Mutating a minibinder against a transglycosylase SLT domain protein

The surface covered by this binder is built largely from loops and short strands, with a patch of tryptophan, proline and leucine side chains bordered by polar and charged ones. It belongs to a transglycosylase SLT domain-containing protein from Gammaproteobacteria. The binder is a helical minibinder of 68 residues. Every structure and binding verdict here comes from computation, with no experiment behind it.

Target sequence: MVTRSALIMMLALCTASAQADIPPLYQRVAQKHGIPAKVLYSLALGESKARLTSGQVRPWPWTLNVRGKPYFYASYDEACRALHRFMTQTHLVDIGLTQHNWRWQKAHFSSPCAVFDPVANLNHAATLLLEGKRKHGNWVNAAGYFHRPAGGPKARRYEAIFIAHLKQLSHL

Starting binder: MAGEEERLKALARKSRAAREMARSIKRNRDPGESDEEALEKYRKELELFLPASEAEDFLRVVRFLLRE

Predicted structure:
């Protein structure tokens, strides 16, 4: 009887990936800007709008919020057409993966529809996180700055949501 | 496996994104494009911004809706 061999075979390595559920686009953009992927993804999760089949709500690139009401589209083309229609009546719109506010962010995009592009949307979100990090010294306050630069209770509530997502990703 | 169909129905009712994608595919697919060809185009794009397992589960619901 080889008791040592049986013990060794029972010491299976747990290969659970803590990073398994951070999608490649977030990882790529985070690496480009020198920020932690968990931070960028946690920020986007705090702006989540689409209910998926897992029951979870996830960032969706073709999401438009018009005066507080969310609209979901299946593609860039459909989202862009809808955005043009809404903007004949209001510019109070939040656009794309991280729900950039058009009024405040328009100088950073070539057009309103450009904000739906997932790469462009996340690149800009990363620059805002870095600005907030530089100003406030940590990622939690940087996330609050992203959500509400003026600060106050809304920024603190968003920071709590961000912390919860960040902790969940760190334990995966 | 009867539970899987009921689960897919329940998930479809709760996911506006899945319903919108199914409607978009029904309206806009190219002549001769199969359901699986349309879904594969979306899979490549979805896996950029969703975890791969969640993209697969989401498209399973969209596939279910295309058959209805």
């Amino acid at each position: 009887m080889v008791t040592r061999s049986a013990l060794i075979m029972m010491l299976a390595l747990c290969t659970a990936s803590a990073q398994a559920d951070i999608p490649p686009l977030y990882q790529r953009v985070a690496q480009k800007h020198g920020i932690p992927a968990k931070v960028l993804y946690s920020l986007a999760l705090g702006e989540s709008k689409a209910r998926l089949t897992s029951g979870q709500v996830r960032p969706w690139p073709w999401t438009l919020n018009v005066r507080g009401k969310p609209y979901f589209y299946a593609s860039y083309d459909e989202a862009c057409r809808a955005l043009h229609r809404f903007m004949t009546q209001t510019h109070l719109v939040d656009i794309g993966l991280t729900q950039h506010n058009w009024r405040w962010q328009k100088a950073h995009f070539s057009s309103p529809c450009a904000v739906f592009d997932p790469v462009a949307n996340l690149n800009h979100a990363a620059t805002l996180l870095l600005e907030g990090k530089r100003k406030h010294g940590n990622w939690v306050n940087a996330a609050g700055y992203f959500h509400r630069p003026a600060g106050g209770p809304k920024a603190r509530r968003y920071e709590a949501i961000f912390i919860a997502h960040l902790k969940q990703l760190s334990h995966l | 496996m009867a539970g899987e169909e009921e689960r897919l129905k329940a998930l479809a009712r709760k996911s506006r994104a899945a319903r919108e994608m199914a409607r978009s595919i029904k309206r806009n697919r190219d002549p001769g494009e199969s359901d699986e060809e349309a879904l594969e185009k979306y899979r490549k794009e979805l896996e950029l911004f969703l975890p791969a397992s969640e993209a697969e589960d989401f498209l399973r619901v969209v596939r279910f809706l295309l058959r209805e």

At the start, binder residues Ala17, Met21, Leu46, Phe49 and Phe58 gather around target Trp60. Salt bridges join binder Arg27 to target Glu78 and binder Glu54 to target Arg58. Each candidate is made from, and compared with, the best design so far, called the parent. Mutations always refer to the binder.

The first candidate is R16L+E54M. Arg16 in helix 2 lies against target Phe72, and Glu54 in helix 4 pairs with target Arg58. Against the target, these mutations make for an essentially unchanged binder in the prediction, so the parent stays. Leu16 keeps the Phe72 contact, while Met54 gives up the salt bridge and meets target Val57. The bridge appears dispensable, although other contacts shift too and may compensate.

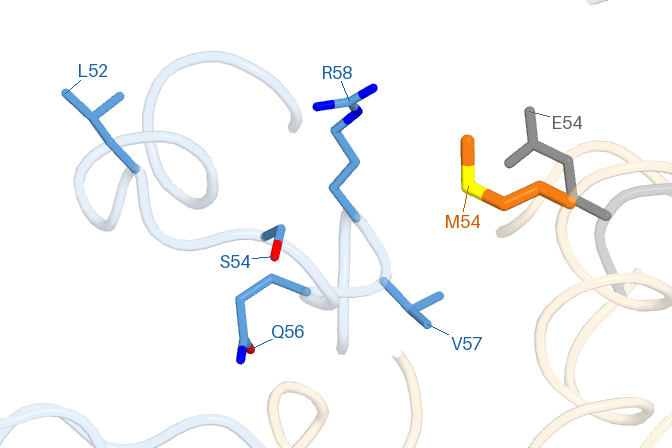
E54M, with the old side chain in gray, the new one in orange, and target residues including Val57 and Arg58 in blue. Only one of the repeated predictions is pictured each time, with dashes for its possible hydrogen bonds; a bond that most other predictions lack is treated as absent in the text.

L48A shortens a helix 3 residue whose backbone hydrogen bonds to the backbone of target Leu25. Scoring places it below the parent. Ala48 only grazes Leu25, and binder Asp57 and Phe58 lose their backbone hydrogen bonds to target Thr53. Alanine offers the same backbone groups, so the larger side chain probably helps hold them in position.

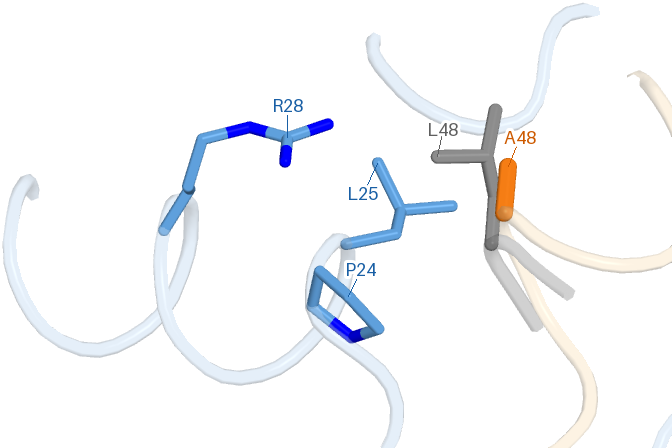
L48A beside target Pro24, Leu25 and Arg28.

D57L replaces a helix 4 aspartate that makes a backbone hydrogen bond to target Thr53. Bearing this mutation, the binder is predicted to bind about as strongly as before, and the parent is kept. Leu57 rests against Thr53 instead, and binder Ser15 and Glu54 gain packing nearby, which may offset the missing bond.

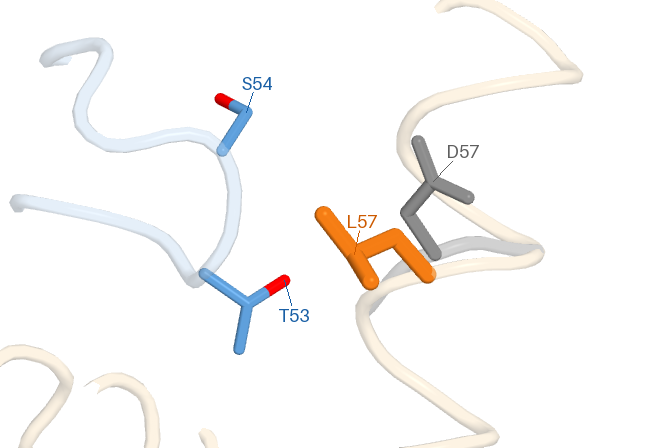
D57L with target Thr53 and Ser54.

E54F puts an aromatic ring in place of the glutamate paired with target Arg58. Its effect is to lower predicted affinity sharply. Phe54 lies against target Gln56 and Arg58, while binder Glu45 and Phe49 lose contact with target Trp62. Since the Met54 candidate loses the same salt bridge without penalty, the likelier problem is a rigid, bulky ring disturbing how the binder sits.

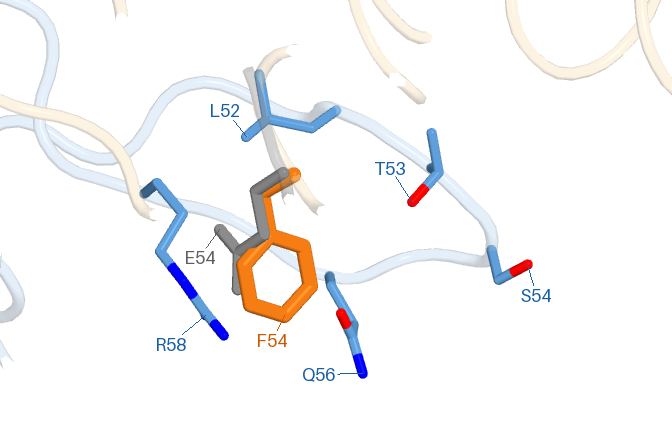
E54F among target residues including Gln56 and Arg58.

L48Q+F58Y changes the backbone partner of target Leu25 along with a helix 4 phenylalanine that touches target Leu52, Thr53 and Trp60. The pair makes for a worse predicted binder. Gln48 keeps the backbone bond and adds a hydrogen bond to target Arg28, but Tyr58 retains only Trp60. The added hydroxyl may fit poorly in this largely nonpolar spot, though neither mutation is tested alone.

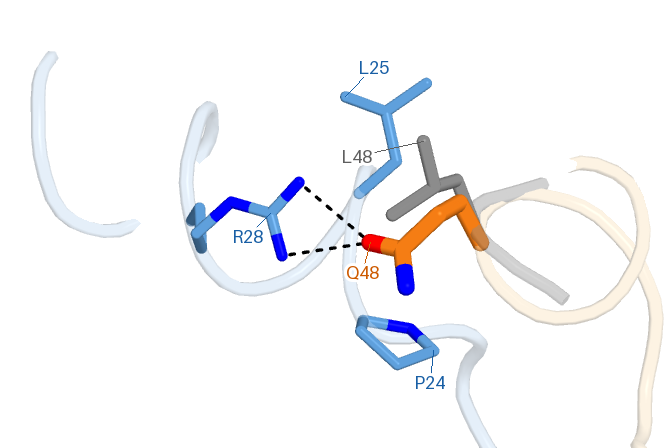
L48Q beside target Pro24, Leu25 and Arg28.

P51Q+S53A alters a loop proline resting on target Pro23 and a helix 4 serine with no lasting target contact. Scoring puts this candidate far below the parent. The complex cannot be modelled reliably, so there are no new contacts to interpret. Losing the proline's rigidity or its nonpolar contact could matter, as could the serine change.

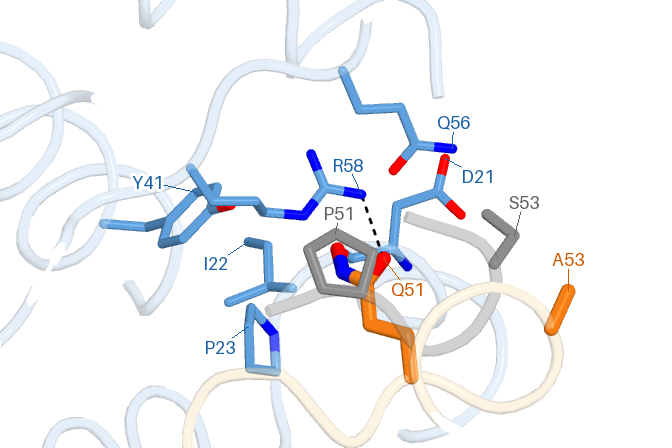
P51Q+S53A, with target residues including Asp21, Ile22 and Pro23.

In K14Q+L50D, the helix 1 lysine only brushes target Arg51, whereas the loop leucine sits against target Leu52 and Arg58. With both mutations, the binder is expected to bind far less strongly. No dependable binding arrangement emerges. Placing a charge where leucine packs is a plausible cause, even with an arginine nearby, but K14Q may contribute.

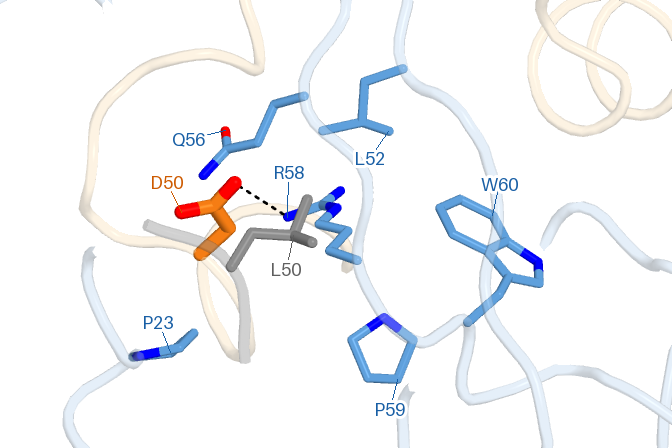
L50D with target residues including Leu52, Arg58 and Trp60.

L50M changes that leucine alone, offering target Leu52 and Arg58 another hydrophobic side chain of similar size. Predicted affinity falls steeply, and the binder has no trustworthy placement on the target. Hydrophobicity alone seems insufficient here: the site may need leucine's compact, branched shape, which flexible methionine lacks.

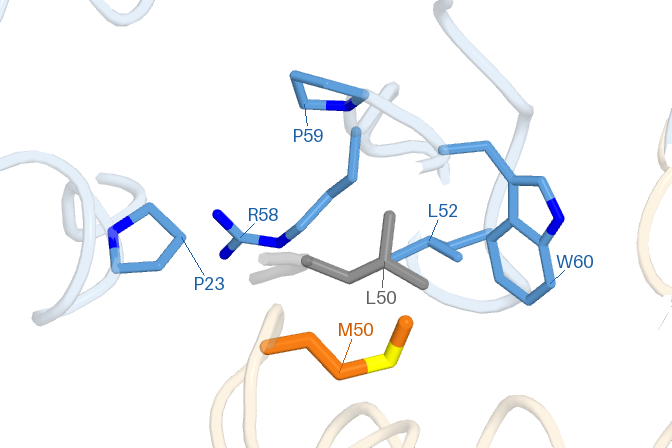
L50M amid target Pro23, Leu52, Arg58, Pro59 and Trp60.

S24F+L50F replaces the same leucine and a helix 2 serine that hydrogen bonds to target Glu78. Together they make for a far worse binder in the prediction, again without a reliable complex. The result fits a strict shape requirement at binder position 50, although removing the serine's hydrogen bond could also be costly.

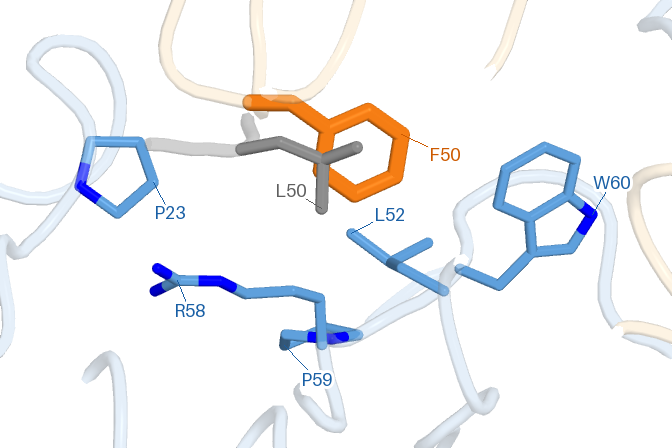
L50F amid target Pro23, Leu52, Arg58, Pro59 and Trp60.

A17L enlarges a helix 2 alanine that touches target Trp60. Scoring places it far above the parent, and it becomes the new parent. Leu17 keeps Trp60 and also reaches target Phe72 and Tyr73, while binder Leu11, Ser15 and Arg16 lose contacts. Leucine probably fills space beside the aromatic rings that alanine leaves empty, and that seems to outweigh the losses.

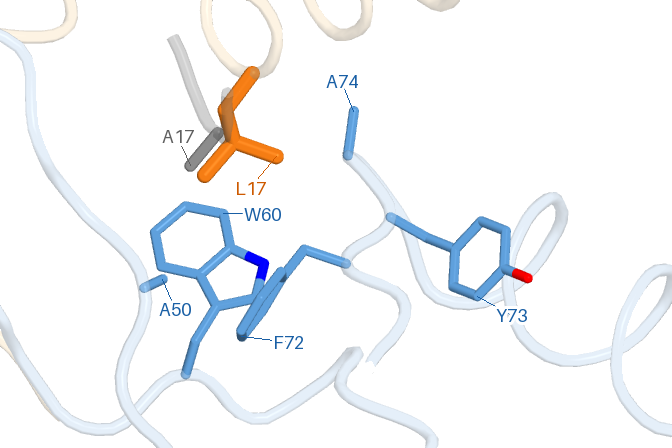
A17L with target residues including Trp60, Phe72 and Tyr73.

Next is M21I+P51L. In this parent, Met21 in helix 2 lies on target Trp60, and Pro51 only skims target Pro23, Tyr41 and Arg58. Bearing both mutations, the binder is predicted to bind more strongly, and both are carried forward with A17L. Ile21 touches target Ala74 as well as Trp60, and Leu51 spreads over target Asp21, Ile22 and Pro23. Binder Leu17 loses its contacts with target Phe72 and Tyr73, so those appear optional. Added nonpolar packing at either mutated site could explain the gain, and proline is evidently not required at position 51.

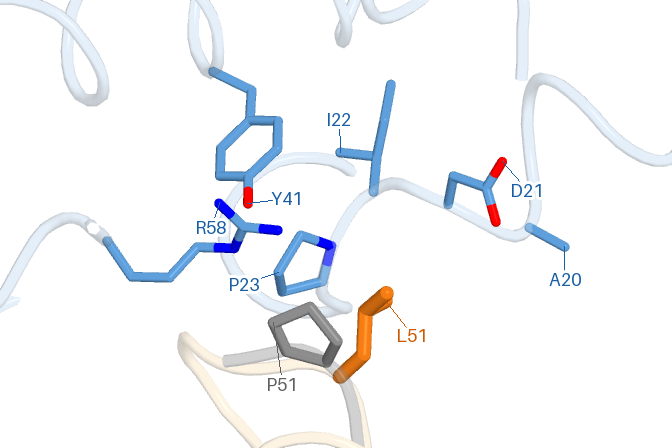
P51L with target residues including Asp21, Ile22 and Pro23.

Y42V+A52E removes a helix 3 tyrosine that leans on target Trp62 and hydrogen bonds to the backbone of target Ala74. It also changes a helix 4 alanine with no persistent contact. The combination lowers predicted affinity. Neither new residue engages the target steadily, and binder Phe58 comes off target Trp60. Valine lacks both the reach and the hydroxyl of tyrosine, making it the likelier cause.

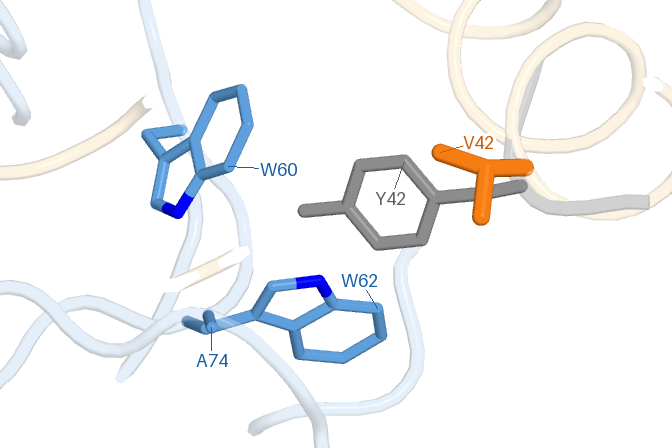
Y42V with target Trp60, Trp62 and Ala74.

F49N swaps the helix 3 phenylalanine spanning target Trp60, Pro61 and Trp62 for a small amide. Against the target, it makes for a far worse predicted binder. Asn49 has only glancing contacts, and the loss spreads: binder Tyr42 leaves target Trp62, and binder Leu48 loses its backbone bond to target Leu25. The ring likely anchors this stretch of helix on the nonpolar patch.

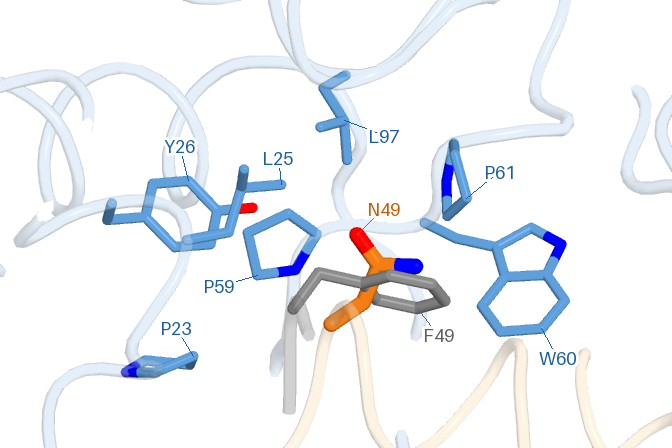
F49N among target residues including Tyr26, Trp60 and Pro61.

E20Q neutralizes a helix 2 glutamate that sits close to the like charge of target Glu78. Scoring leaves it about level with the parent, and it is not adopted. Gln20 hydrogen bonds to the backbone of target Phe72. Removing a repulsion and adding a bond both look helpful, and the contacts do not explain the lack of gain.

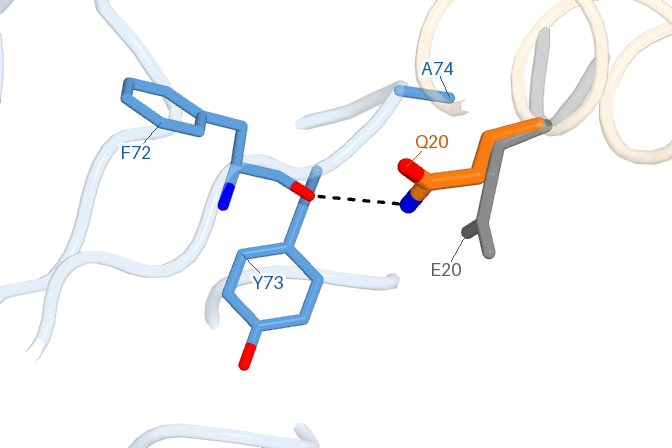
E20Q beside target Phe72, Tyr73 and Ala74.

A52E now appears alone, at the alanine that has no regular partner on the target. With it, the binder is expected to bind with much the same strength, and the parent stands. Glu52 makes no stable contact either. This points to Y42V as the source of the earlier pair's decline.

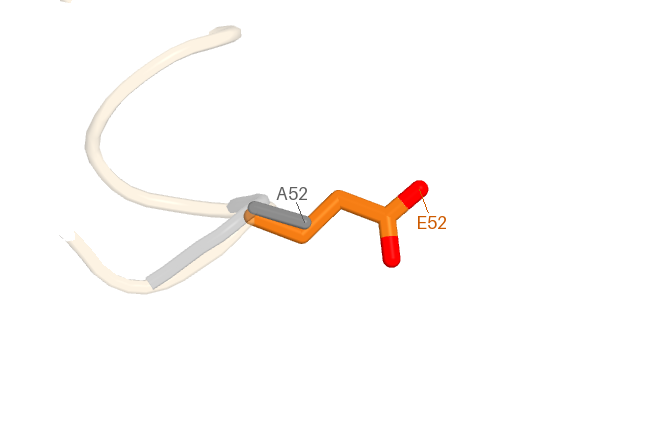
A52E, with no target residue near enough to be drawn.

L50S+D57E changes the leucine lying against target Leu52 and Arg58, plus an aspartate that now only grazes target Thr53 and Ser54. The effect is a large drop in predicted affinity. Ser50 hydrogen bonds to the backbone of target Pro59 and Glu57 meets Thr53, but binder Tyr42 and Glu45 lose target Trp62, and the backbone bond to target Leu25 disappears. A polar bond seems a poor substitute for leucine's packing, in line with the other position 50 candidates, though D57E is not isolated.

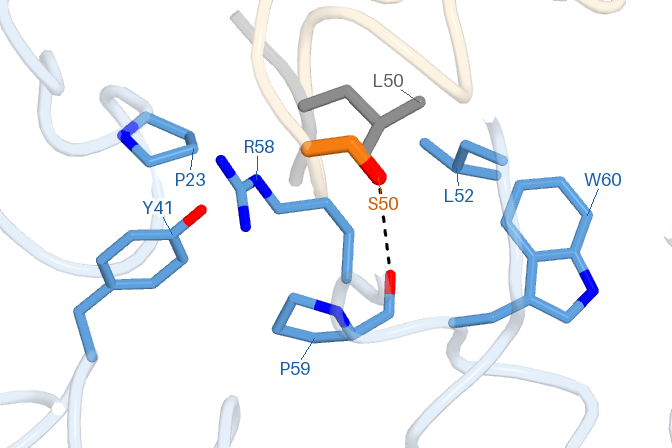
L50S with target residues including Leu52, Arg58 and Pro59.

R27G removes the helix 2 side chain that forms a salt bridge with target Glu78. It makes for a roughly unchanged binder in the prediction and is not carried forward. Gly27 has no lasting target contact. The bridge apparently contributes little, as is common for charge pairs that compete with water.

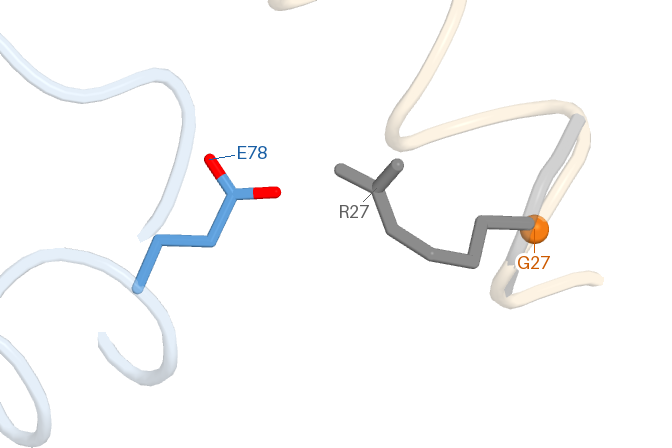
R27G with target Glu78.

The best design overall is A17L+M21I+P51L. It is predicted to bind far better than the starting binder, and its interface is modelled with confidence.

Final binder: MAGEEERLKALARKSRLAREIARSIKRNRDPGESDEEALEKYRKELELFLLASEAEDFLRVVRFLLRE

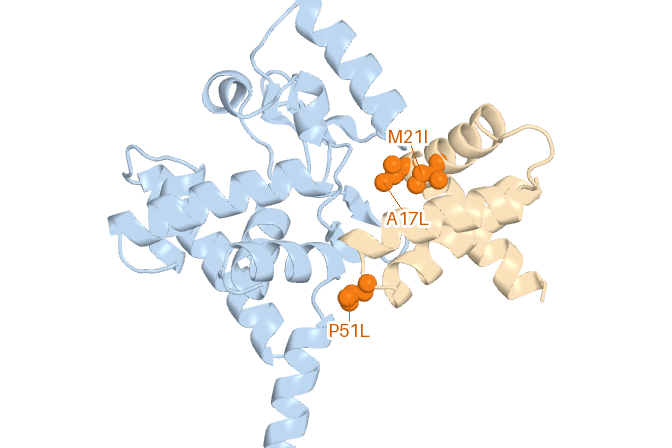
The final complex, with the target in pale blue, the binder in pale orange, and the side chains changed by A17L+M21I+P51L as orange spheres.

For this target, the predictions favor closely fitted nonpolar packing around Trp60, supplied by binder Leu17, Ile21, Leu46, Phe49 and Phe58. The clearest gain comes from leucine in place of alanine at position 17. Isoleucine at 21 and leucine at 51 help as a pair, with the latter covering target Asp21 to Pro23. The predictions also favor keeping phenylalanine at 49, tyrosine at 42 against target Trp62, and leucine at 50, where every candidate with a replacement fares far worse, even with methionine. Leucine at 48 is preferred to alanine, and the case for phenylalanine over tyrosine at 58 is more tentative.

The changes to avoid, on these predictions, are shrinking those binder anchors, making them polar, or placing a bulky phenylalanine at 54. Binder positions 16, 20, 27, 52 and 57 each tolerate a change in charge without a gain, which suggests that the shape of the hydrophobic contact matters more here than the charges around it.